# A nanobody against Veg, mutation by mutation

The surface we are looking at belongs to the Veg protein of Bacillota. It is mostly a face of beta strands, bordered by a loop and a short helix, and it mixes hydrophobic side chains with hydroxyl groups and a few charges. Over it lies our binder, a nanobody of 119 residues.

Here is the target: MEKNRTLASIKRDLEGHVGEKVTLRANGGRKKILVNNGVLEGVYPSIFVVRLESDTQRTVTYSYSDVLTKTVQLYFAG

And here is the starting nanobody: QVQLVESGGGLVQAGGSLRLSCTASGRTSNVFVYAWFRQAPGKEREFLATVVVSDDAAYYMDSVKGRFTISRDKGKNTVYLQMDSLKPEDTAVYYCTAADKRTREFLYWGQGTQVTVSS

In silico complex, binder last:
């Protein structure tokens, strides 16, 4: 199914997954791809926050445009 | 390379107020958002509030929404956390932090300031 992606639709999709485990695939620059597991901790009007499982003191945050441009990709188990 | 220095922690009675400050220096143009976290003894560090540098939009965890306010003074490179209606369960070390524009990770952390709320 093809899905028109807007910043609003991305936010709406993520709102349904708050508290869920997520795999992040992020472009780290210099041809580096970073894969991290975490929990989607919060979804806010312009950004969302993920607490990484590999180190509970590591937290990352992205905009919805980062998802739209595939700077970060999110994969949920369900 | 961003340095963050917190101040304003202390002992306060339940129901009271406290204002934390965080002065940022160094390459602050590389900051995506500033945030406050806290850590109570024996607990994981907890995200509380954030302010987005580009538009000063502020967001809060439900547990502090309505009681805490994050704000910035751009001229002083300072981030504030105004804490009202404090409860004993707010007792923790409070950390100012900044997320880098490139990595999107909270890499820069202050030393922490203790807030103790007595009943």
């Amino acid at each position: 199914m093809e899905k028109n992606r807007t910043l609003a639709s991305i936010k709406r999709d993520l709102e349904g997954h708050v508290g869920e485990k997520v795999t992040l695939r992020a472009n780290g620059g210099r041809k580096k791809i970073l894969v991290n597991n975490g929990v989607l901790e919060g979804v806010y009007p312009s950004i969302f926050v993920v607490r990484l499982e590999s180190d509970t003191q590591r937290t990352v945050t992205y905009s919805y445009s980062d998802v739209l441009t595939k700077t970060v990709q999110l994969y949920f188990a369900g | 390379q961003v340095q963050l220095v917190e101040s304003g922690g202390g002992l306060v009675q339940a129901g009271g107020s406290l204002r934390l400050s965080c002065t940022a220096s160094g390459r602050t143009s590389n900051v995506f958002v500033y945030a406050w976290f806290r850590q109570a003894p024996g607990k994981e560090r907890e995200f509380l509030a954030t302010v987005v540098v580009s538009d000063d939009a502020a967001y809060y965890m439900d547990s502090v929404k309505g009681r805490f306010t994050i704000s910035r003074d751009k001229g002083k490179n300072t981030v504030y956390l105004q804490m009202d209606s404090l409860k004993p369960e707010d007792t923790a070390v409070y950390y100012c932090t900044a997320a880098d524009k490139r990595t999107r990770e909270f890499l820069y952390w202050g030393q922490g300031t203790q807030v103790t709320v007595s009943s």

Numbering runs sequentially along each chain, without an antibody scheme. In the starting model, the binder's CDR3 follows the target strand from R58 to Y62 and reaches D66 in the helix. CDR2 covers the target loop from Y44 to I47, with CDR1 and the framework adding contacts nearby.

Every structure and binding outcome here is a computational estimate, and none has been measured. At each step a script mutates the working design, meaning the best so far, and only a predicted improvement is carried forward.

## 1. F32Y/F106V

As a result of F32Y/F106V, much of the predicted affinity is lost. Before the change, F32 in CDR1 rests against target I47, T61 and Y62, while F106 in CDR3 lies over target T59 and T61. Afterwards the binder cannot be placed reliably. A hydroxyl may be awkward to bury, or valine too short to cover the strand, but we cannot separate the two.

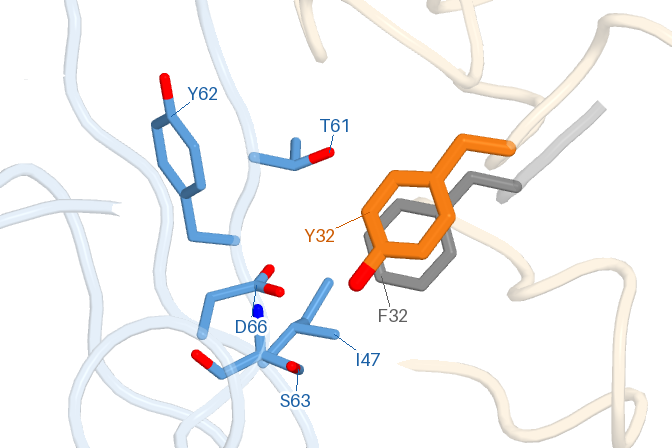
F32Y is shown beside target I47, T61 and Y62, with the old side chain gray, the new one orange and the target's residues blue. Here and below, any dashes link polar atoms that lie close in one sampled model; some don't hold up in repeat predictions, and the text doesn't count them.

## 2. T103R/R104Y

We turn to T103R/R104Y, both in CDR3. Predicted verdict: a large loss. Tyrosine keeps R104's backbone hydrogen bond to target T61 and lies against Y62, D66 and T71, but it cannot form the salt bridge to D66. The binder's new R103 finds no lasting partner, and its F32 leaves target I47. The missing charge pair is a plausible cause, though either mutation could contribute.

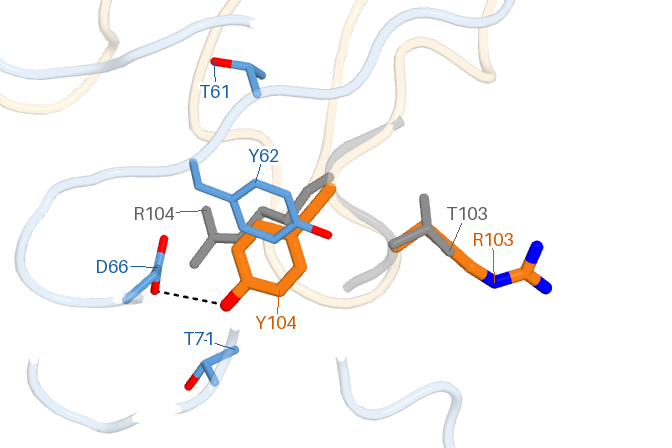
R104Y and T103R appear with target T61, Y62, D66 and T71.

## 3. T50I/E105Y

With the working design as the baseline, T50I/E105Y sharply lowers predicted affinity. T50 in CDR2 only grazes target I47, whereas E105 in CDR3 forms a salt bridge with target R58 and leans on V60. Tyrosine removes that negative charge, and isoleucine adds bulk. Either might explain why no dependable complex emerges.

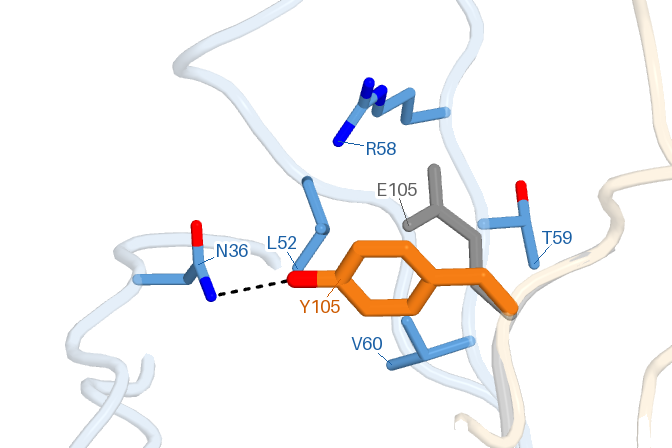
E105Y is drawn among target residues including R58, T59 and V60.

## 4. R104G

If R104G is engineered into this binder, the target is expected to find it a far looser partner. The model no longer settles on a binding arrangement, and this time a single mutation is responsible. Glycine has no side chain to pair with target D66 or cover Y62. Its flexibility may also unsettle the backbone bond to target T61.

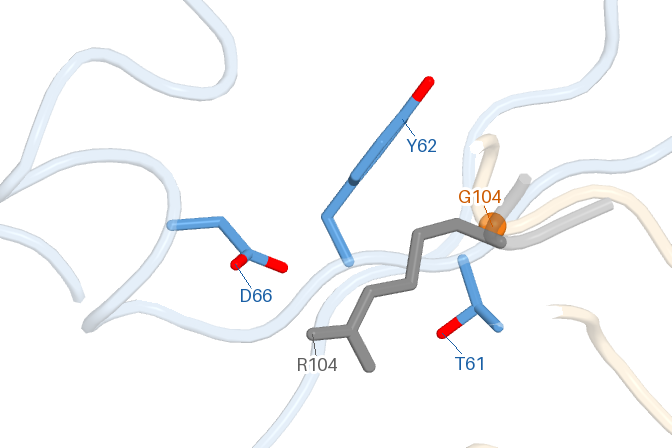
R104G is seen beside target T61, Y62 and D66.

## 5. Y59N/F106M

Were the binder to take on Y59N/F106M, the predicted result would be an improvement in binding. In CDR2, the smaller asparagine does what tyrosine did: it fits against target Y44, P45 and I47 and hydrogen-bonds to both the side chain and backbone of S46. In CDR3, methionine still covers target T59 and T61 and keeps the backbone bond to T59.

Elsewhere, binder R45 gains a backbone hydrogen bond to target R51, and binder T50 takes over from V52 against target I47. Perhaps shedding two rigid rings lets the nanobody settle more comfortably, though neither mutation can be credited alone. Both enter the working design.

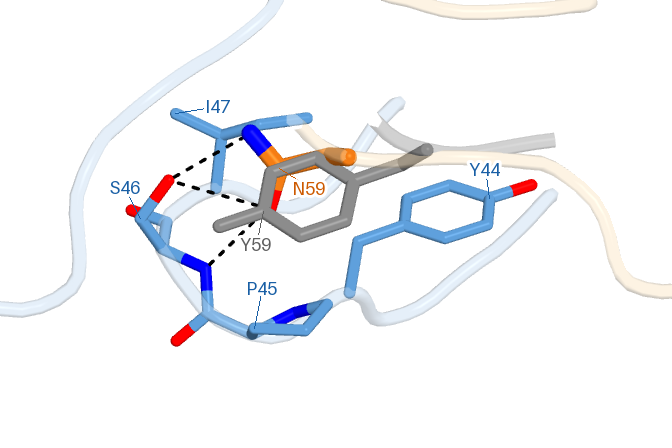
Y59N is shown with target Y44, P45, S46 and I47.

## 6. R104G/E105I

As a result of R104G/E105I, computed affinity falls steeply. These neighbours supply CDR3's salt bridges, R104 to target D66 and E105 to target R58. Both replacements are uncharged, so the loop presumably loses its electrostatic match to the surface. The binder's position becomes uncertain.

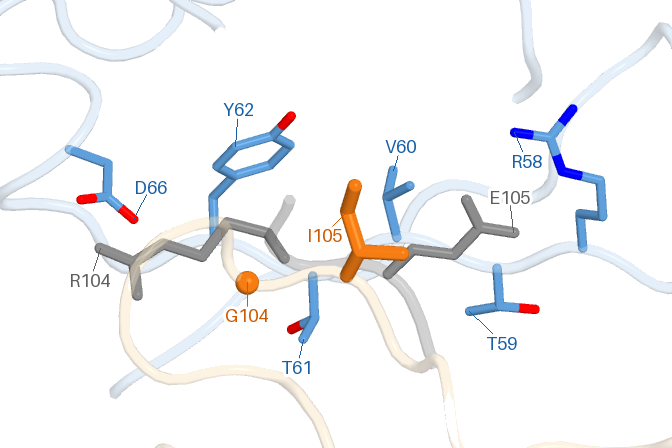
E105I and R104G are overlaid on the earlier design's pose, near target R58, V60, Y62 and D66.

## 7. R104I/E105Y

Now consider R104I/E105Y. Computed verdict: a heavy loss. The same CDR3 positions receive side chains large enough, in principle, to cover target V60 and Y62, yet no trustworthy complex results. Hydrophobic bulk seems a poor substitute for the charges facing target D66 and R58.

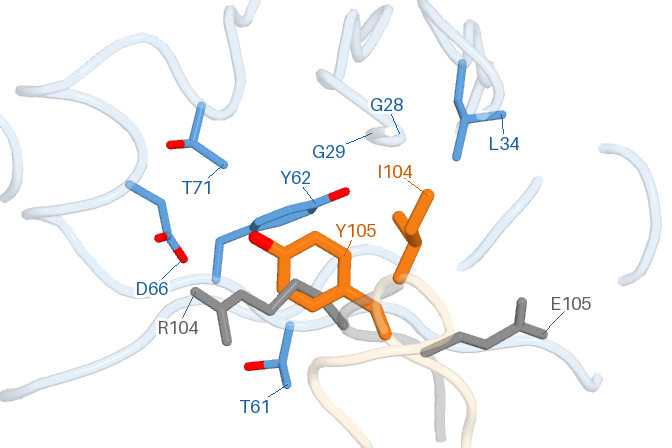
E105Y and R104I are superimposed on the earlier design's pose, with target L34, T61, Y62 and D66.

## 8. N59L/T103V

Relative to the working design, N59L/T103V greatly lowers modelled affinity. Leucine is close to asparagine in size, but lacks the amide that hydrogen-bonds to target S46. Valine likewise resembles T103, which just brushes target Y62, but lacks its hydroxyl. The variant has no well-defined placement, suggesting that polarity matters at one or both sites.

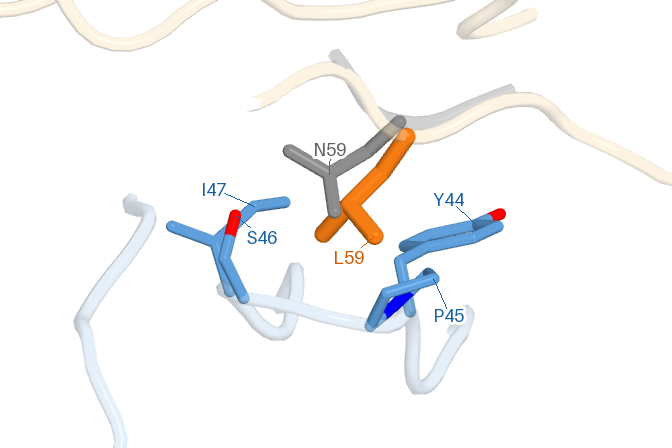
N59L is laid onto the earlier design's pose beside target Y44, P45, S46 and I47.

## 9. R104F

If we build in R104F, the target should find a much looser partner, according to the prediction. A phenyl ring could conceivably stack on target Y62, but it offers nothing to the carboxylate of D66, and the binder finds no convincing seat. This CDR3 position appears to need more than a large side chain.

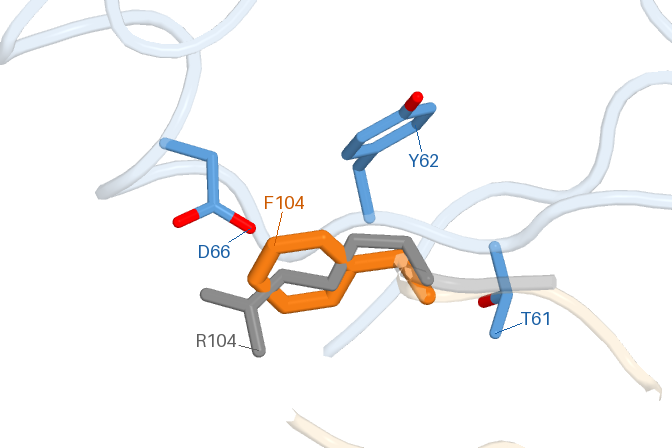
R104F appears next to target T61, Y62 and D66.

## 10. T103I

Were the binder to adopt T103I, we would expect a large loss of binding. T103 makes only glancing contact with target Y62, yet replacing it leaves the complex unresolved. The contacts do not explain this. Threonine may help shape CDR3, and the result cautions us against blaming step 2 solely on R104Y or step 8 solely on N59L.

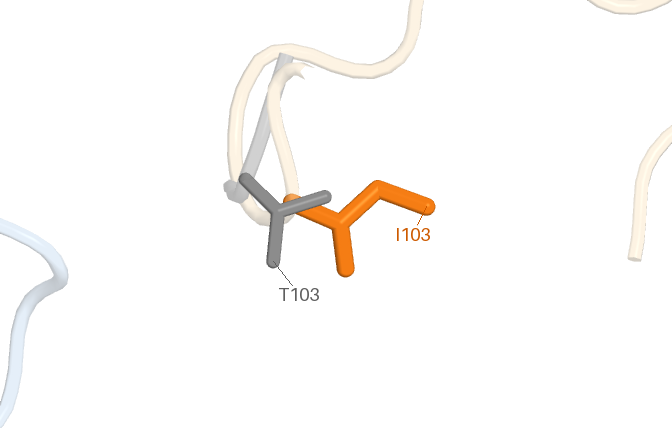
T103I is shown with no target residue close enough to draw.

## 11. N59R/R104F

With N59R/R104F, a great deal of predicted affinity is lost. A long, charged arginine replaces the compact amide bonded to target S46, while phenylalanine removes the partner of target D66. No reliable arrangement is found. Since R104F alone already has this effect, we learn little about N59R.

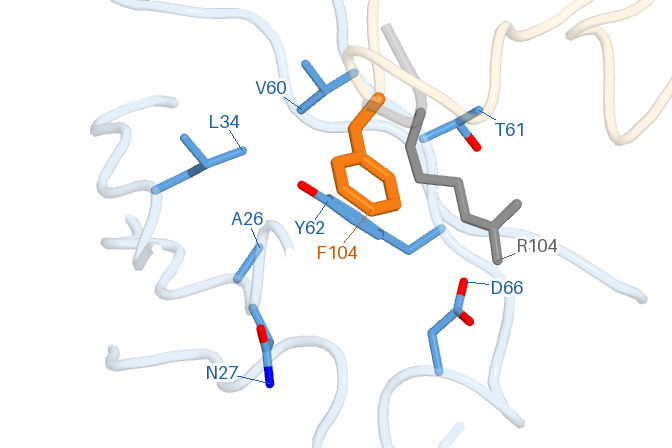
R104F is drawn among target residues including V60, T61, Y62 and D66.

## 12. V52I/N59Y

Next comes V52I/N59Y, both in CDR2. Predicted verdict: a large loss. Binder V52 sits at the fringe of target S46 and I47, which binder N59 also contacts, and the variant cannot be positioned with confidence. Tyrosine fits here in the starting design, so the trouble may be the larger isoleucine, or tyrosine in its new context.

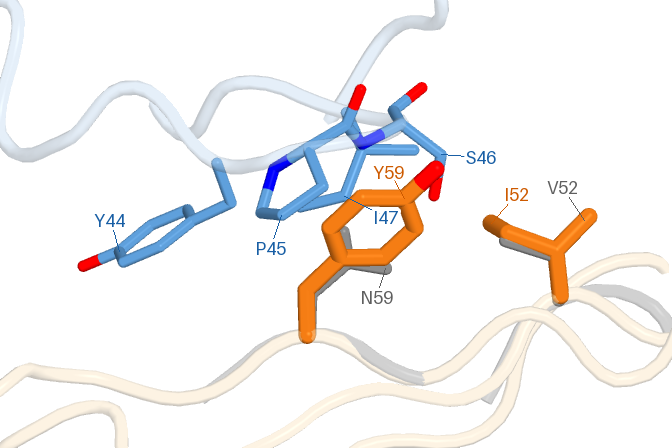
N59Y and V52I are overlaid on the earlier design's pose, with target Y44, P45, S46 and I47.

## 13. E105W

Against the working design, E105W strongly lowers computed affinity. A bulky, neutral ring replaces the CDR3 glutamate that pairs with target R58 and rests on V60, and no clear binding mode survives. With this position changed alone, we have better grounds to infer that it favors a modestly sized acidic residue.

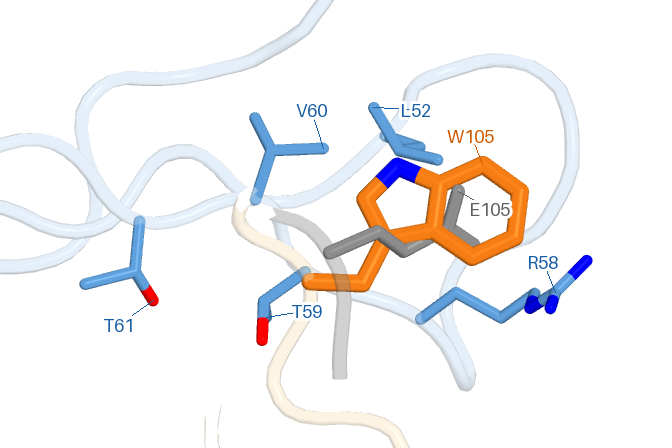
E105W is seen with target L52, R58, T59, V60 and T61.

## 14. A57T

If A57T is engineered in, the target is predicted to find an essentially unchanged partner. A57 in CDR2 scarcely reaches target S46, whereas threonine hydrogen-bonds to it. Binder R102 also stops sitting close to the similarly charged target R30. The new bond may merely repay the cost of taking a hydroxyl out of water. The working design keeps alanine.

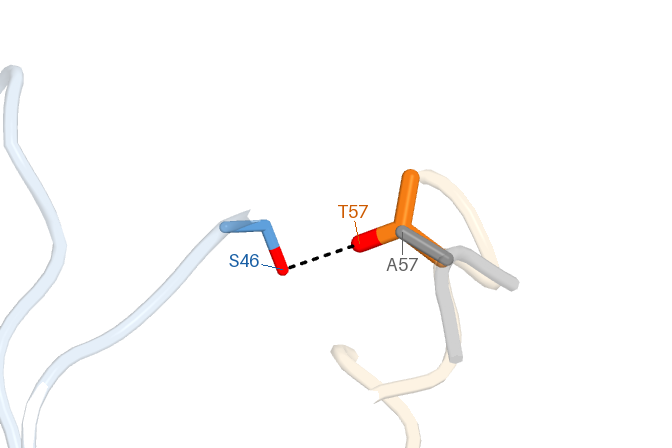
A57T is shown beside target S46.

## 15. A99D/M106I

Were the binder to take on A99D/M106I, both in CDR3, the modelled result would be weaker binding. Isoleucine keeps its backbone bond and packing with target T59 but loses T61, which binder position 99 only skims before and after. Binder F32 lets go of target T61 and Y62, and binder R45 loses its bond to target R51, although binder T103 gains target L34. The shorter, branched isoleucine may cover the strand less well, but aspartate's charge could also carry a cost.

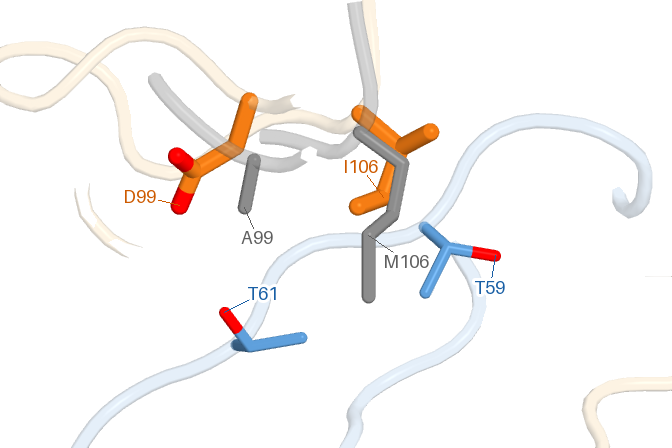
M106I and A99D appear with target T59 and T61.

## 16. T50S

As a result of T50S, predicted affinity is gained. Serine keeps the hydroxyl at this CDR2 position but drops a methyl group, so packing against target I47 fades to a light touch. Binder R102 is also no longer close to target R30, though the same relief brings no gain in step 14. The contacts give no clear explanation; perhaps a smaller residue eases the fit around the target loop. T50S joins the working design.

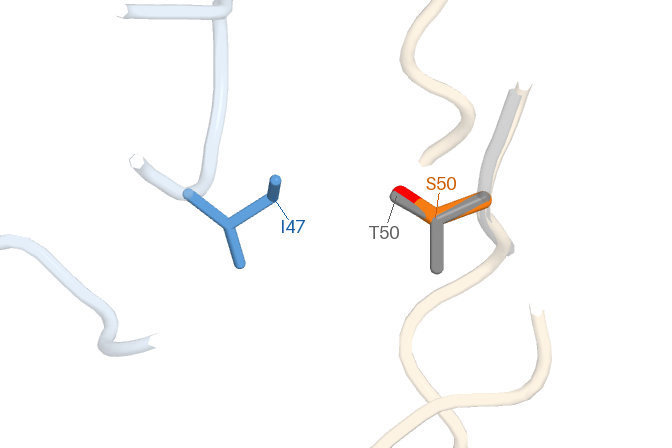
T50S is drawn next to target I47.

## 17. N59Q

We move to N59Q. Computed verdict: a loss. Glutamine carries the same amide one carbon further out. It still lies along the target loop and bonds to the backbone of S46, but the bond to that serine's side chain disappears, as does one between framework E44 and target T56. Because the larger tyrosine makes both serine bonds, geometry probably matters more than size alone.

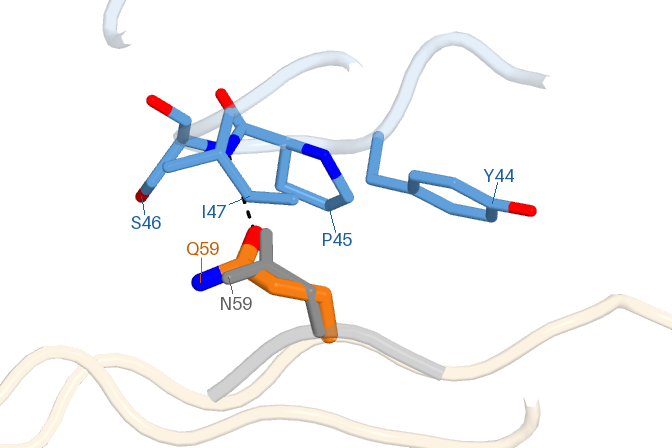
N59Q is seen with target Y44, P45, S46 and I47.

## 18. S50N/R104G

With the working design as the baseline, S50N/R104G drastically lowers predicted affinity. Asparagine adds bulk near target I47, and glycine gives up the side-chain contacts with target Y62 and D66. The binder's placement is again unreliable. Step 4 suggests that R104G would suffice, so the effect of S50N stays open.

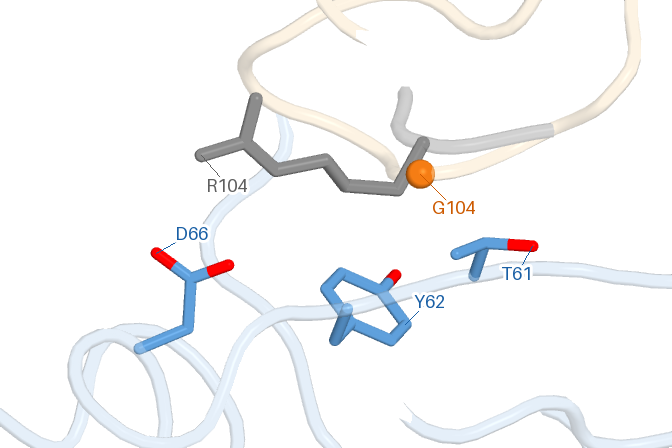
R104G is shown with target T61, Y62 and D66.

## 19. R104T

If the binder carries R104T, the target is expected to find it a much looser partner. Threonine is polar, but it is uncharged and probably too short to reach past target Y62 to D66. No credible complex forms in the model, suggesting that a hydroxyl cannot stand in for this CDR3 arginine.

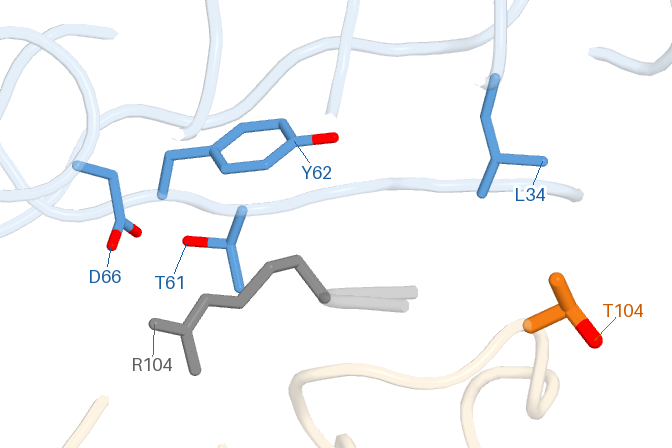
R104T is laid onto the earlier design's pose, near target L34, T61, Y62 and D66.

## What this target wants from a binder

The best design overall is T50S/Y59N/F106M, from step 16. Its interface is modelled with confidence, and it is predicted to bind far better than the starting nanobody.

Here is its sequence: QVQLVESGGGLVQAGGSLRLSCTASGRTSNVFVYAWFRQAPGKEREFLASVVVSDDAANYMDSVKGRFTISRDKGKNTVYLQMDSLKPEDTAVYYCTAADKRTREMLYWGQGTQVTVSS

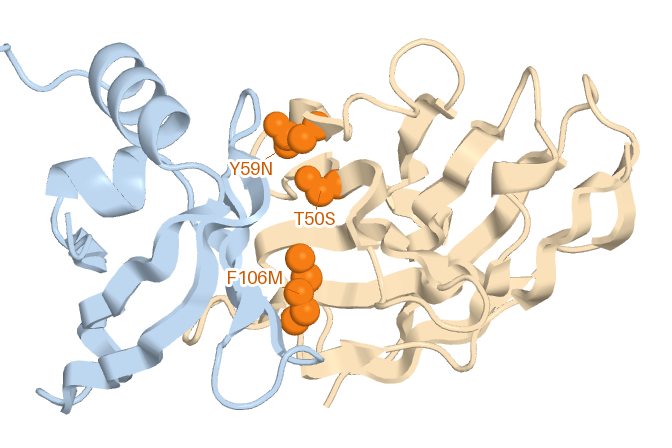
The whole final complex has the target in pale blue, the binder in pale orange, and side chains that differ from the start as orange spheres.

Above all, the predictions favor a CDR3 that pairs its backbone with target T59 and T61 and matches the charges on either side. That means a long, positive R104 for target D66 and an acidic E105 for target R58. Every variant that alters either, or the neighbouring T103, is predicted to bind far more weakly. At binder position 106, they favor a hydrophobic side chain that spans both target threonines, as methionine does.

At the target loop, they favor a residue at binder position 59 that hydrogen-bonds to both parts of S46, with asparagine, alongside M106, faring best. They also favor a small serine at binder position 50. Binder F32 covers target T61 and Y62. The framework completes the modelled interface, though no step tests it: F37 meets target T59, F47 meets target Y44 and V49, and E44 and R45 supply hydrogen bonds.

The predictions argue against trading CDR3's salt bridges for hydrophobic bulk or glycine, and against lengthening N59 to glutamine. Less certainly, since they come only in pairs of mutations, they disfavor valine or isoleucine at binder position 106 and larger residues at 32, 50 and 52.